# Minibinder designs against a Micrococcus YybH family protein

The starting design was a 63-residue minibinder modelled against a YybH family protein, or possibly one domain of it, from an unclassified Micrococcus.

Starting design: SEKVRVLYLLPQRDKNGKLIVGTAEVDVDEDDEDEEVTFTHPETGETVTVKLSHPNVIPIYLN

Target: MFAEDADFVNVVGVWWRRRRQIRVNHALGFRWMFPHSRLELGRVRVRELGDVAVVHAPWTMTGQTAPDGDEAGERTGVLLLVVRRTETGAWEAVAGQNTDSVPGAQTHLADDEGLAAVHYHPSAWFDPDEDPDGPEAC

Folding the sequences together gives this model.
Amino acid sequence: MFAEDADFVNVVGVWWRRRRQIRVNHALGFRWMFPHSRLELGRVRVRELGDVAVVHAPWTMTGQTAPDGDEAGERTGVLLLVVRRTETGAWEAVAGQNTDSVPGAQTHLADDEGLAAVHYHPSAWFDPDEDPDGPEAC
Amino acid sequence: SEKVRVLYLLPQRDKNGKLIVGTAEVDVDEDDEDEEVTFTHPETGETVTVKLSHPNVIPIYLN
Repeated sequence: MFAEDADFVNVVGVWWRRRRQIRVNHALGFRWMFPHSRLELGRVRVRELGDVAVVHAPWTMTGQTAPDGDEAGERTGVLLLVVRRTETGAWEAVAGQNTDSVPGAQTHLADDEGLAAVHYHPSAWFDPDEDPDGPEAC
Repeated sequence: SEKVRVLYLLPQRDKNGKLIVGTAEVDVDEDDEDEEVTFTHPETGETVTVKLSHPNVIPIYLN
């Protein structure tokens, strides 16, 4: 469960600063956008730092419902969660942030039409799975 | 009748005391806050059933 004062930042930078906001927008999302979605996790990374842990969870989603009712395409991304051990020994989420992945893109570029993912240079640095050691490995 | 499929995370300890994150994908009624979710421990196969209101249960947000 999220803490009452937990923070969550969604994929487009909307910042919810209370558990109630997080819960309400989650329920609306499942009702309107993701009622038929399928979510799969990749390899989850957990870093335990005493009473705090940091979780990175890669995800793949299919079956999002578009605003016109059509089924949207596949999305991938990475969810970050920060969890804290409470005095009762339970783990509670205190912060979360979700970021969509755009394969092949390196960053965003803004113009009058909005924000778009863009590609400047192909680099294995931006896709660690494509660079097993580089061409020379020196 | 109006269930939605949700992925949940549950922080768990493995047999060596290492912190891991279990998952459960369930169809839930969004109007029933007393819904229960069963997680399977990835190493031991032991199950734990908790309410969605349990402090350790974390829904995955896609939006």

The binder's first two strands lay against the target's Arg38, Leu39, Leu41, Val46 and Trp91. Its C-terminal stretch ran from target Met1 and Phe2 to Phe34 and Met61. The contacts were largely hydrophobic, with salt bridges from binder Arg13 and Glu25 to target Glu48 and Arg38, respectively.

All structures and binding changes here came from computer predictions, not measurements. Each design was built on and compared with the incumbent, the best design up to that point.

## 1. P11E/I58E

Binder Pro11 rested on target Trp91, and binder Ile58 on target Phe2 and Ala93. The design ranked worse and could not be placed reliably on the target. Both replacements brought charge to nonpolar contacts, where shedding water was probably costly.

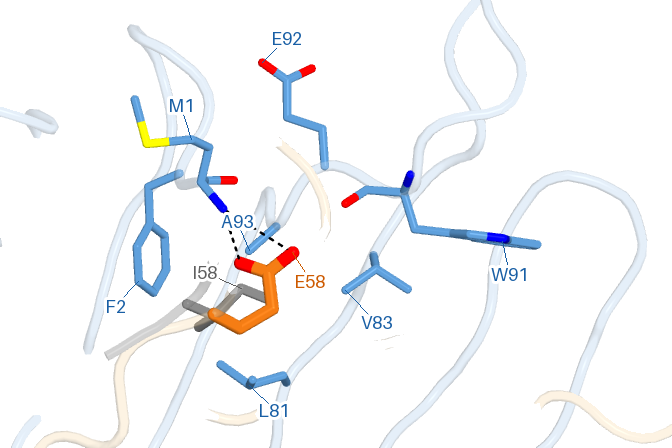
I58E near target Phe2, Trp91 and Ala93, with the old side chain gray, the new one orange and target residues blue. Only one of the repeated predictions is pictured each time, with dashes for its possible hydrogen bonds; a bond that most other predictions lack is treated as absent in the text.

## 2. T23F/Y61Q

Binder Thr23 touched target Leu41, while binder Tyr61 lay against target Phe2, Ile22 and His26. The pair was predicted to strengthen binding and became the incumbent. Phe23 reached both Leu39 and Leu41 of the target. Gln61 met target Trp16 and His26, and its backbone hydrogen-bonded to target Asn98. Fuller coverage of the leucines may have helped, though neither replacement was tested alone.

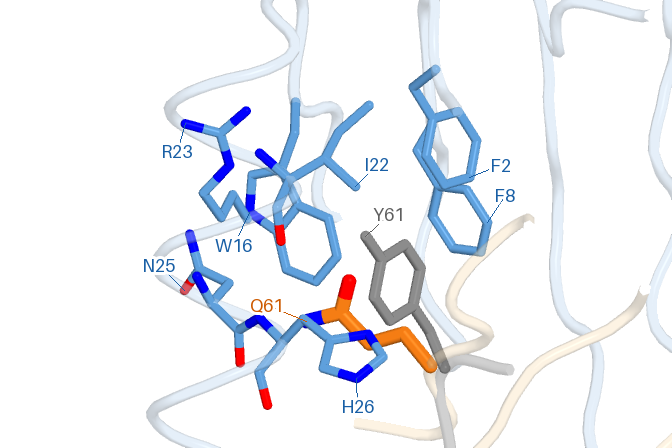
Y61Q among target Phe2, Trp16, Ile22 and His26.

## 3. R13L/V57E

Binder Arg13 formed a salt bridge with target Glu48, close to the like-charged target Arg85. Binder Val57 shared a backbone hydrogen bond with target Met1. This design came out far behind in the prediction, with no dependable binding mode. Losing the salt bridge or charging the strand beside Met1 could have been responsible.

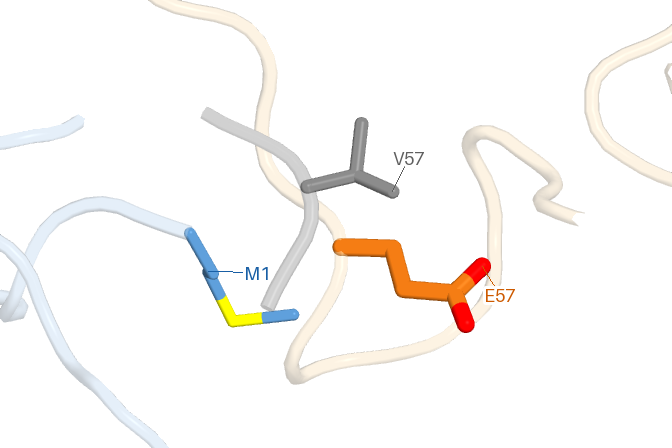
V57E beside target Met1, with the variant laid onto the earlier design's pose.

## 4. L7V/P59I

Binder Leu7 only grazed target Leu41, Leu79 and Leu81, and binder Pro59 sat against target Phe2 and His26. The design ranked far worse, and its placement was uncertain. Valine shortened an already marginal contact, while removing proline may have loosened the backbone leading into the binder's tail.

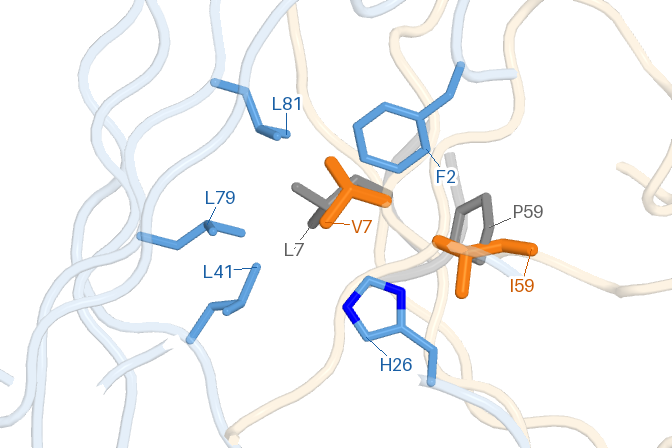
P59I and L7V with target Phe2, His26, Leu41, Leu79 and Leu81.

## 5. P55I/N56W

Binder Pro55 touched target Ala90 and made a backbone hydrogen bond with target Met1. Binder Asn56 contacted target Ala90 and Trp91, hydrogen-bonding to the latter's backbone. The replacements were predicted to weaken binding greatly, and no convincing complex emerged. This loop may have needed proline's rigidity or asparagine's compact polar group.

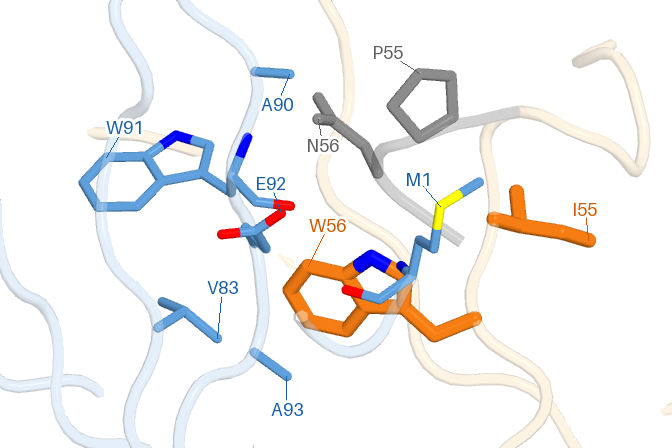
N56W and P55I near target Met1, Ala90 and Trp91, with the variant laid onto the earlier design's pose.

## 6. L7F/L62I

Binder Leu7 was still scarcely in contact with the target. Binder Leu62 lay against target Phe34, Leu39 and Trp59, with a backbone hydrogen bond to target Arg75. The design came out ahead in the prediction and was carried forward. Phe7 covered target Ser37, Arg38 and Leu39, while Ile62 traded target Phe34 for Met61 and kept the backbone bond. The ring's longer reach was a plausible, but not isolated, contributor.

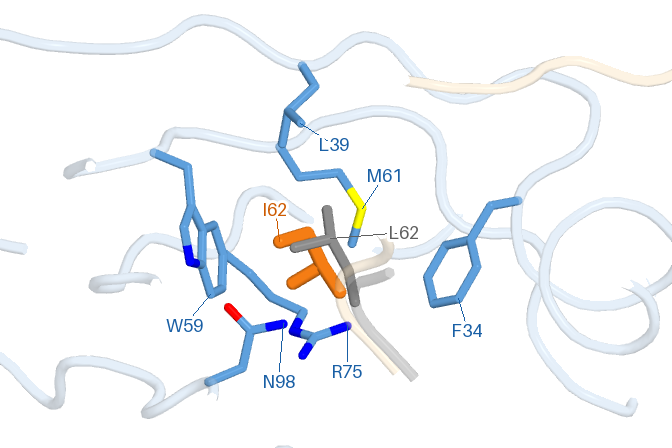
L62I among target Phe34, Leu39, Trp59, Met61 and Arg75.

## 7. F7S/V21D

Binder Phe7 spanned target Ser37 to Leu39, and binder Val21 touched target Val55. The design ranked far worse, with no trustworthy arrangement of the chains. Serine gave up the ring's surface and aspartate put a charge at a hydrophobic contact, either of which could have undermined the interface.

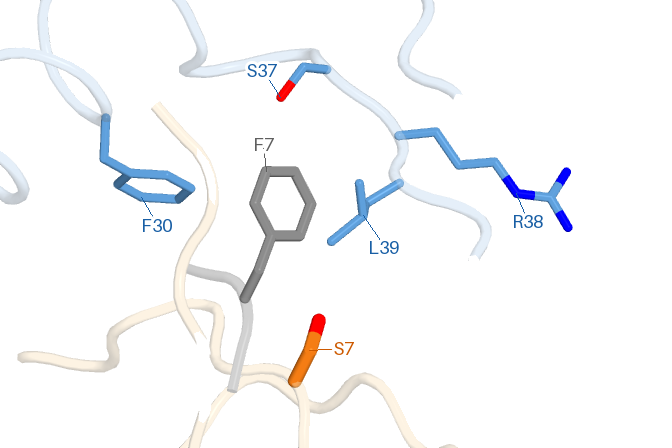
F7S near target Phe30, Ser37, Arg38 and Leu39.

## 8. L19H/I60T

Binder Leu19 nestled against target Val46 and Trp91, and binder Ile60 against target Leu79. These replacements were predicted to weaken binding sharply, leaving the binder's position unresolved. Both new side chains were more polar and probably suited their nonpolar neighbours less well.

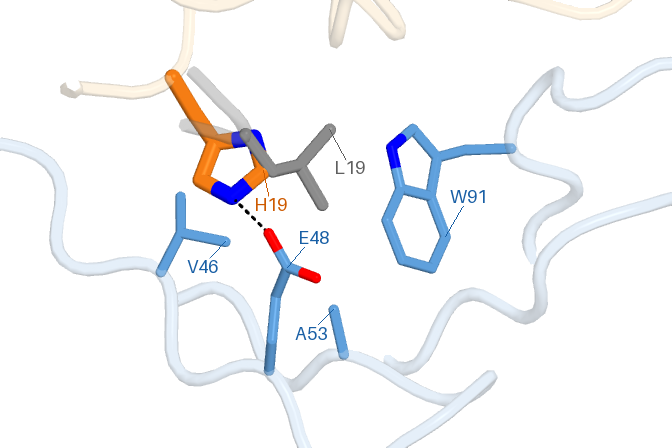
L19H near target Val46, Glu48 and Trp91.

## 9. L19F/F23Y

Binder Leu19 contacted target Val46 and Trp91, while binder Phe23 covered target Leu39 and Leu41. In the prediction this design fell far behind and had no reliable pose. A rigid ring may have fitted poorly at position 19, although this comparison could not separate that from the hydroxyl added at position 23.

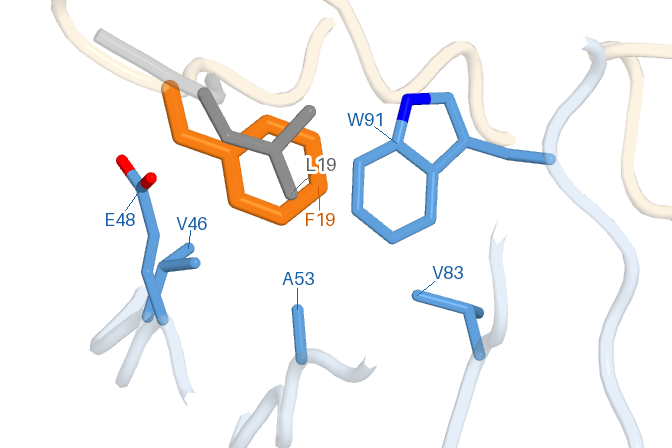
L19F among target Val46, Val83 and Trp91.

## 10. E25R/E43D

Binder Glu25 made a salt bridge with target Arg38 and a hydrogen bond to the backbone of target Leu39. Binder Glu43 made a salt bridge with target Arg43. The design ranked worse. Arg25 kept the hydrogen bond but put a positive charge beside target Arg38, and the shorter Asp43 touched target Arg43 without bridging to it. Less favourable electrostatics probably explained the decline.

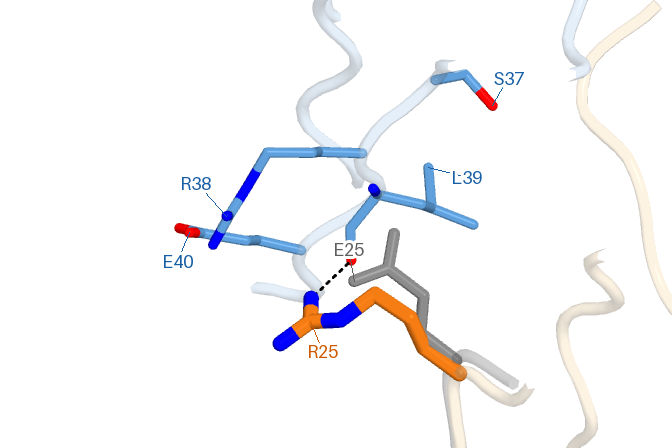
E25R beside target Arg38, Leu39 and Glu40.

## 11. F23Y/I62A

Binder Phe23 lay on target Leu39 and Leu41. Binder Ile62 touched target Leu39, Trp59 and Met61, with its backbone bonded to target Arg75. The pair was predicted to strengthen binding and took over as the incumbent.

Tyr23 stayed on target Leu41 and hydrogen-bonded to the backbone of target Leu39. Ala62 kept all its predecessor's partners except Leu39, which binder Ile60 now reached, and binder Asn63 gained a hydrogen bond to target Asn10. The smaller residue may have let the tail settle better. Since tyrosine was accepted here, L19F became the likelier cause of the loss in design 9.

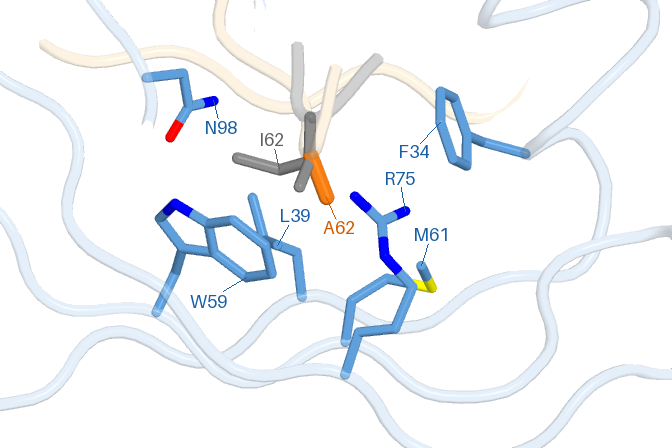
I62A among target Leu39, Trp59, Met61 and Arg75.

## 12. P42K/N63F

Binder Pro42 had no consistent target contact. Binder Asn63 touched target Phe34 and hydrogen-bonded to target Asn10 and, through its backbone, Asn98. The design came out behind in the prediction. Lys42 nevertheless formed a salt bridge with target Glu40, and Phe63 contacted target Phe34, Leu39, Trp59 and Met61. These gains perhaps failed to repay the tail's lost hydrogen bonds, including one from binder Gln61 to the backbone of target His26.

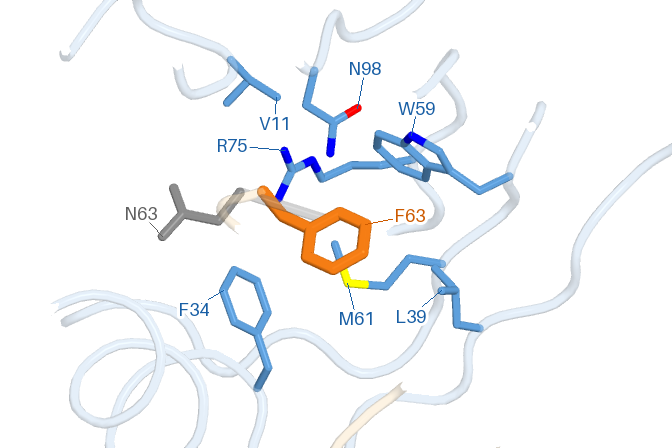
N63F among target Phe34, Leu39, Trp59, Met61 and Asn98.

## 13. L19I/E25F

Binder Leu19 rested on target Val46 and Trp91, and binder Glu25 paired with target Arg38. The design ranked far worse. Ile19 kept both neighbours and added target Glu48, while Phe25 spread over target Phe30 and Ser37 to Leu39. The salt bridge vanished, as did binder Tyr23's hydrogen bond and binder Phe7's contact with target Arg38. The new ring may have crowded those residues, or isoleucine's branching may have fitted poorly.

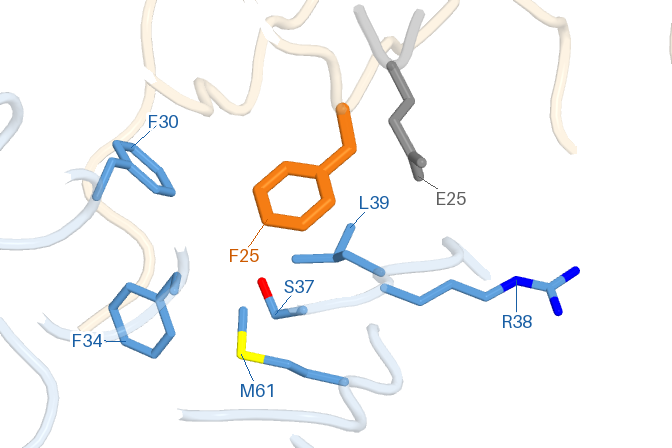
E25F near target Phe30, Ser37, Arg38 and Leu39.

## 14. P11L/E25Q

Binder Pro11 touched target Trp91, and binder Glu25 held its salt bridge to target Arg38. The replacements were predicted to strengthen binding, giving a new incumbent. Leu11 reached target Val83 as well as Trp91, whereas Gln25 merely brushed target Ser37 to Leu39. Extra hydrophobic contact was a plausible reason. The salt bridge appeared dispensable, so its loss alone probably did not explain designs 10 and 13.

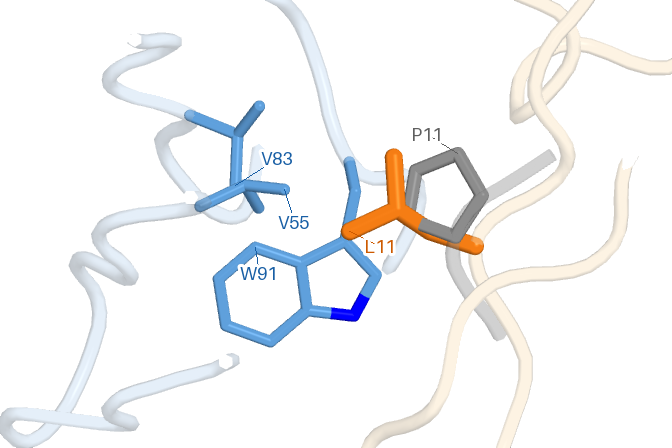
P11L near target Val55, Val83 and Trp91.

## 15. F7L/L11I

Binder Phe7 lay against target Arg38 and Leu39, and binder Leu11 against target Val83 and Trp91. This design ranked worse. Ile11 kept the same partners, but Leu7 retained only target Leu39. Binder Arg5 and Tyr23 also lost their hydrogen bonds to the target's backbone. Together with design 6, this suggested that an aromatic ring suited position 7, though an effect of L11I was not excluded.

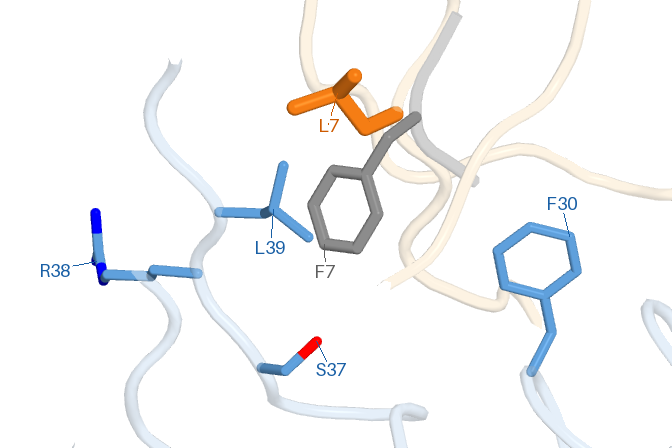
F7L beside target Ser37, Arg38 and Leu39.

## 16. E2Q/Y23K

Binder Glu2 formed a salt bridge with target Arg31. Binder Tyr23 contacted target Leu39 and Leu41 and hydrogen-bonded to the Leu39 backbone. The pair was predicted to weaken binding. Gln2 made no lasting contact, while Lys23 stayed on target Leu41 and bridged to target Glu40. The new ion pair apparently did not offset losing the old one along with tyrosine's hold on Leu39.

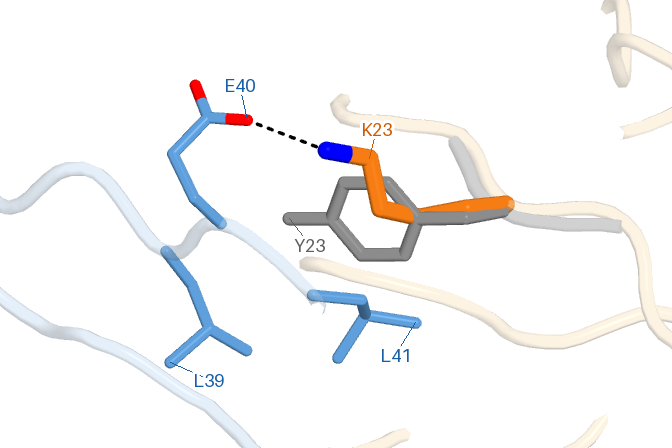
Y23K beside target Leu39, Glu40 and Leu41.

## The final design

Design 14 was the best overall. It carried L7F/P11L/T23Y/E25Q/Y61Q/L62A, ranked far better than the start and had a confidently predicted interface.

Final design: SEKVRVFYLLLQRDKNGKLIVGYAQVDVDEDDEDEEVTFTHPETGETVTVKLSHPNVIPIQAN

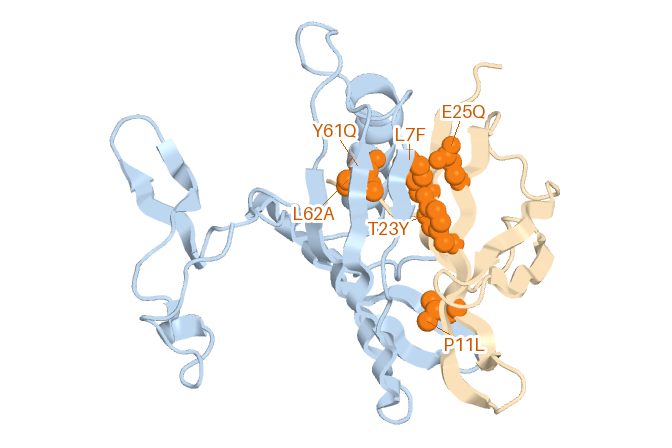
The final complex, with the target pale blue, the binder pale orange and side chains that differ from the start shown as orange spheres.

## What the predictions favored

Because replacements came in pairs, preferences at single positions remained inferences. The predictions favored aromatic residues along the target's Arg38 to Leu41 strand: phenylalanine at binder position 7, and tyrosine at 23, where it could also bond to the backbone. Around target Val46, Val83 and Trp91, they favored leucine at binder positions 11 and 19. Every design that replaced Leu19 ranked far worse.

The best design kept binder Pro55 to Ile60 intact, with backbone hydrogen bonds to target Met1 and hydrophobic contact with target Phe2 and Leu79. Beyond that stretch, glutamine at 61, a small residue at 62 and asparagine at 63 supported a hydrogen-bonded tail. Binder Glu2, Arg13 and Glu43 retained their salt bridges, while neutral glutamine sufficed at 25.

The predictions argued against charged or polar residues at the hydrophobic contacts of binder positions 11, 19, 21, 58 and 60, against arginine or phenylalanine at 25, and against giving up the hydrogen bonds at 56 and 63 for extra bulk.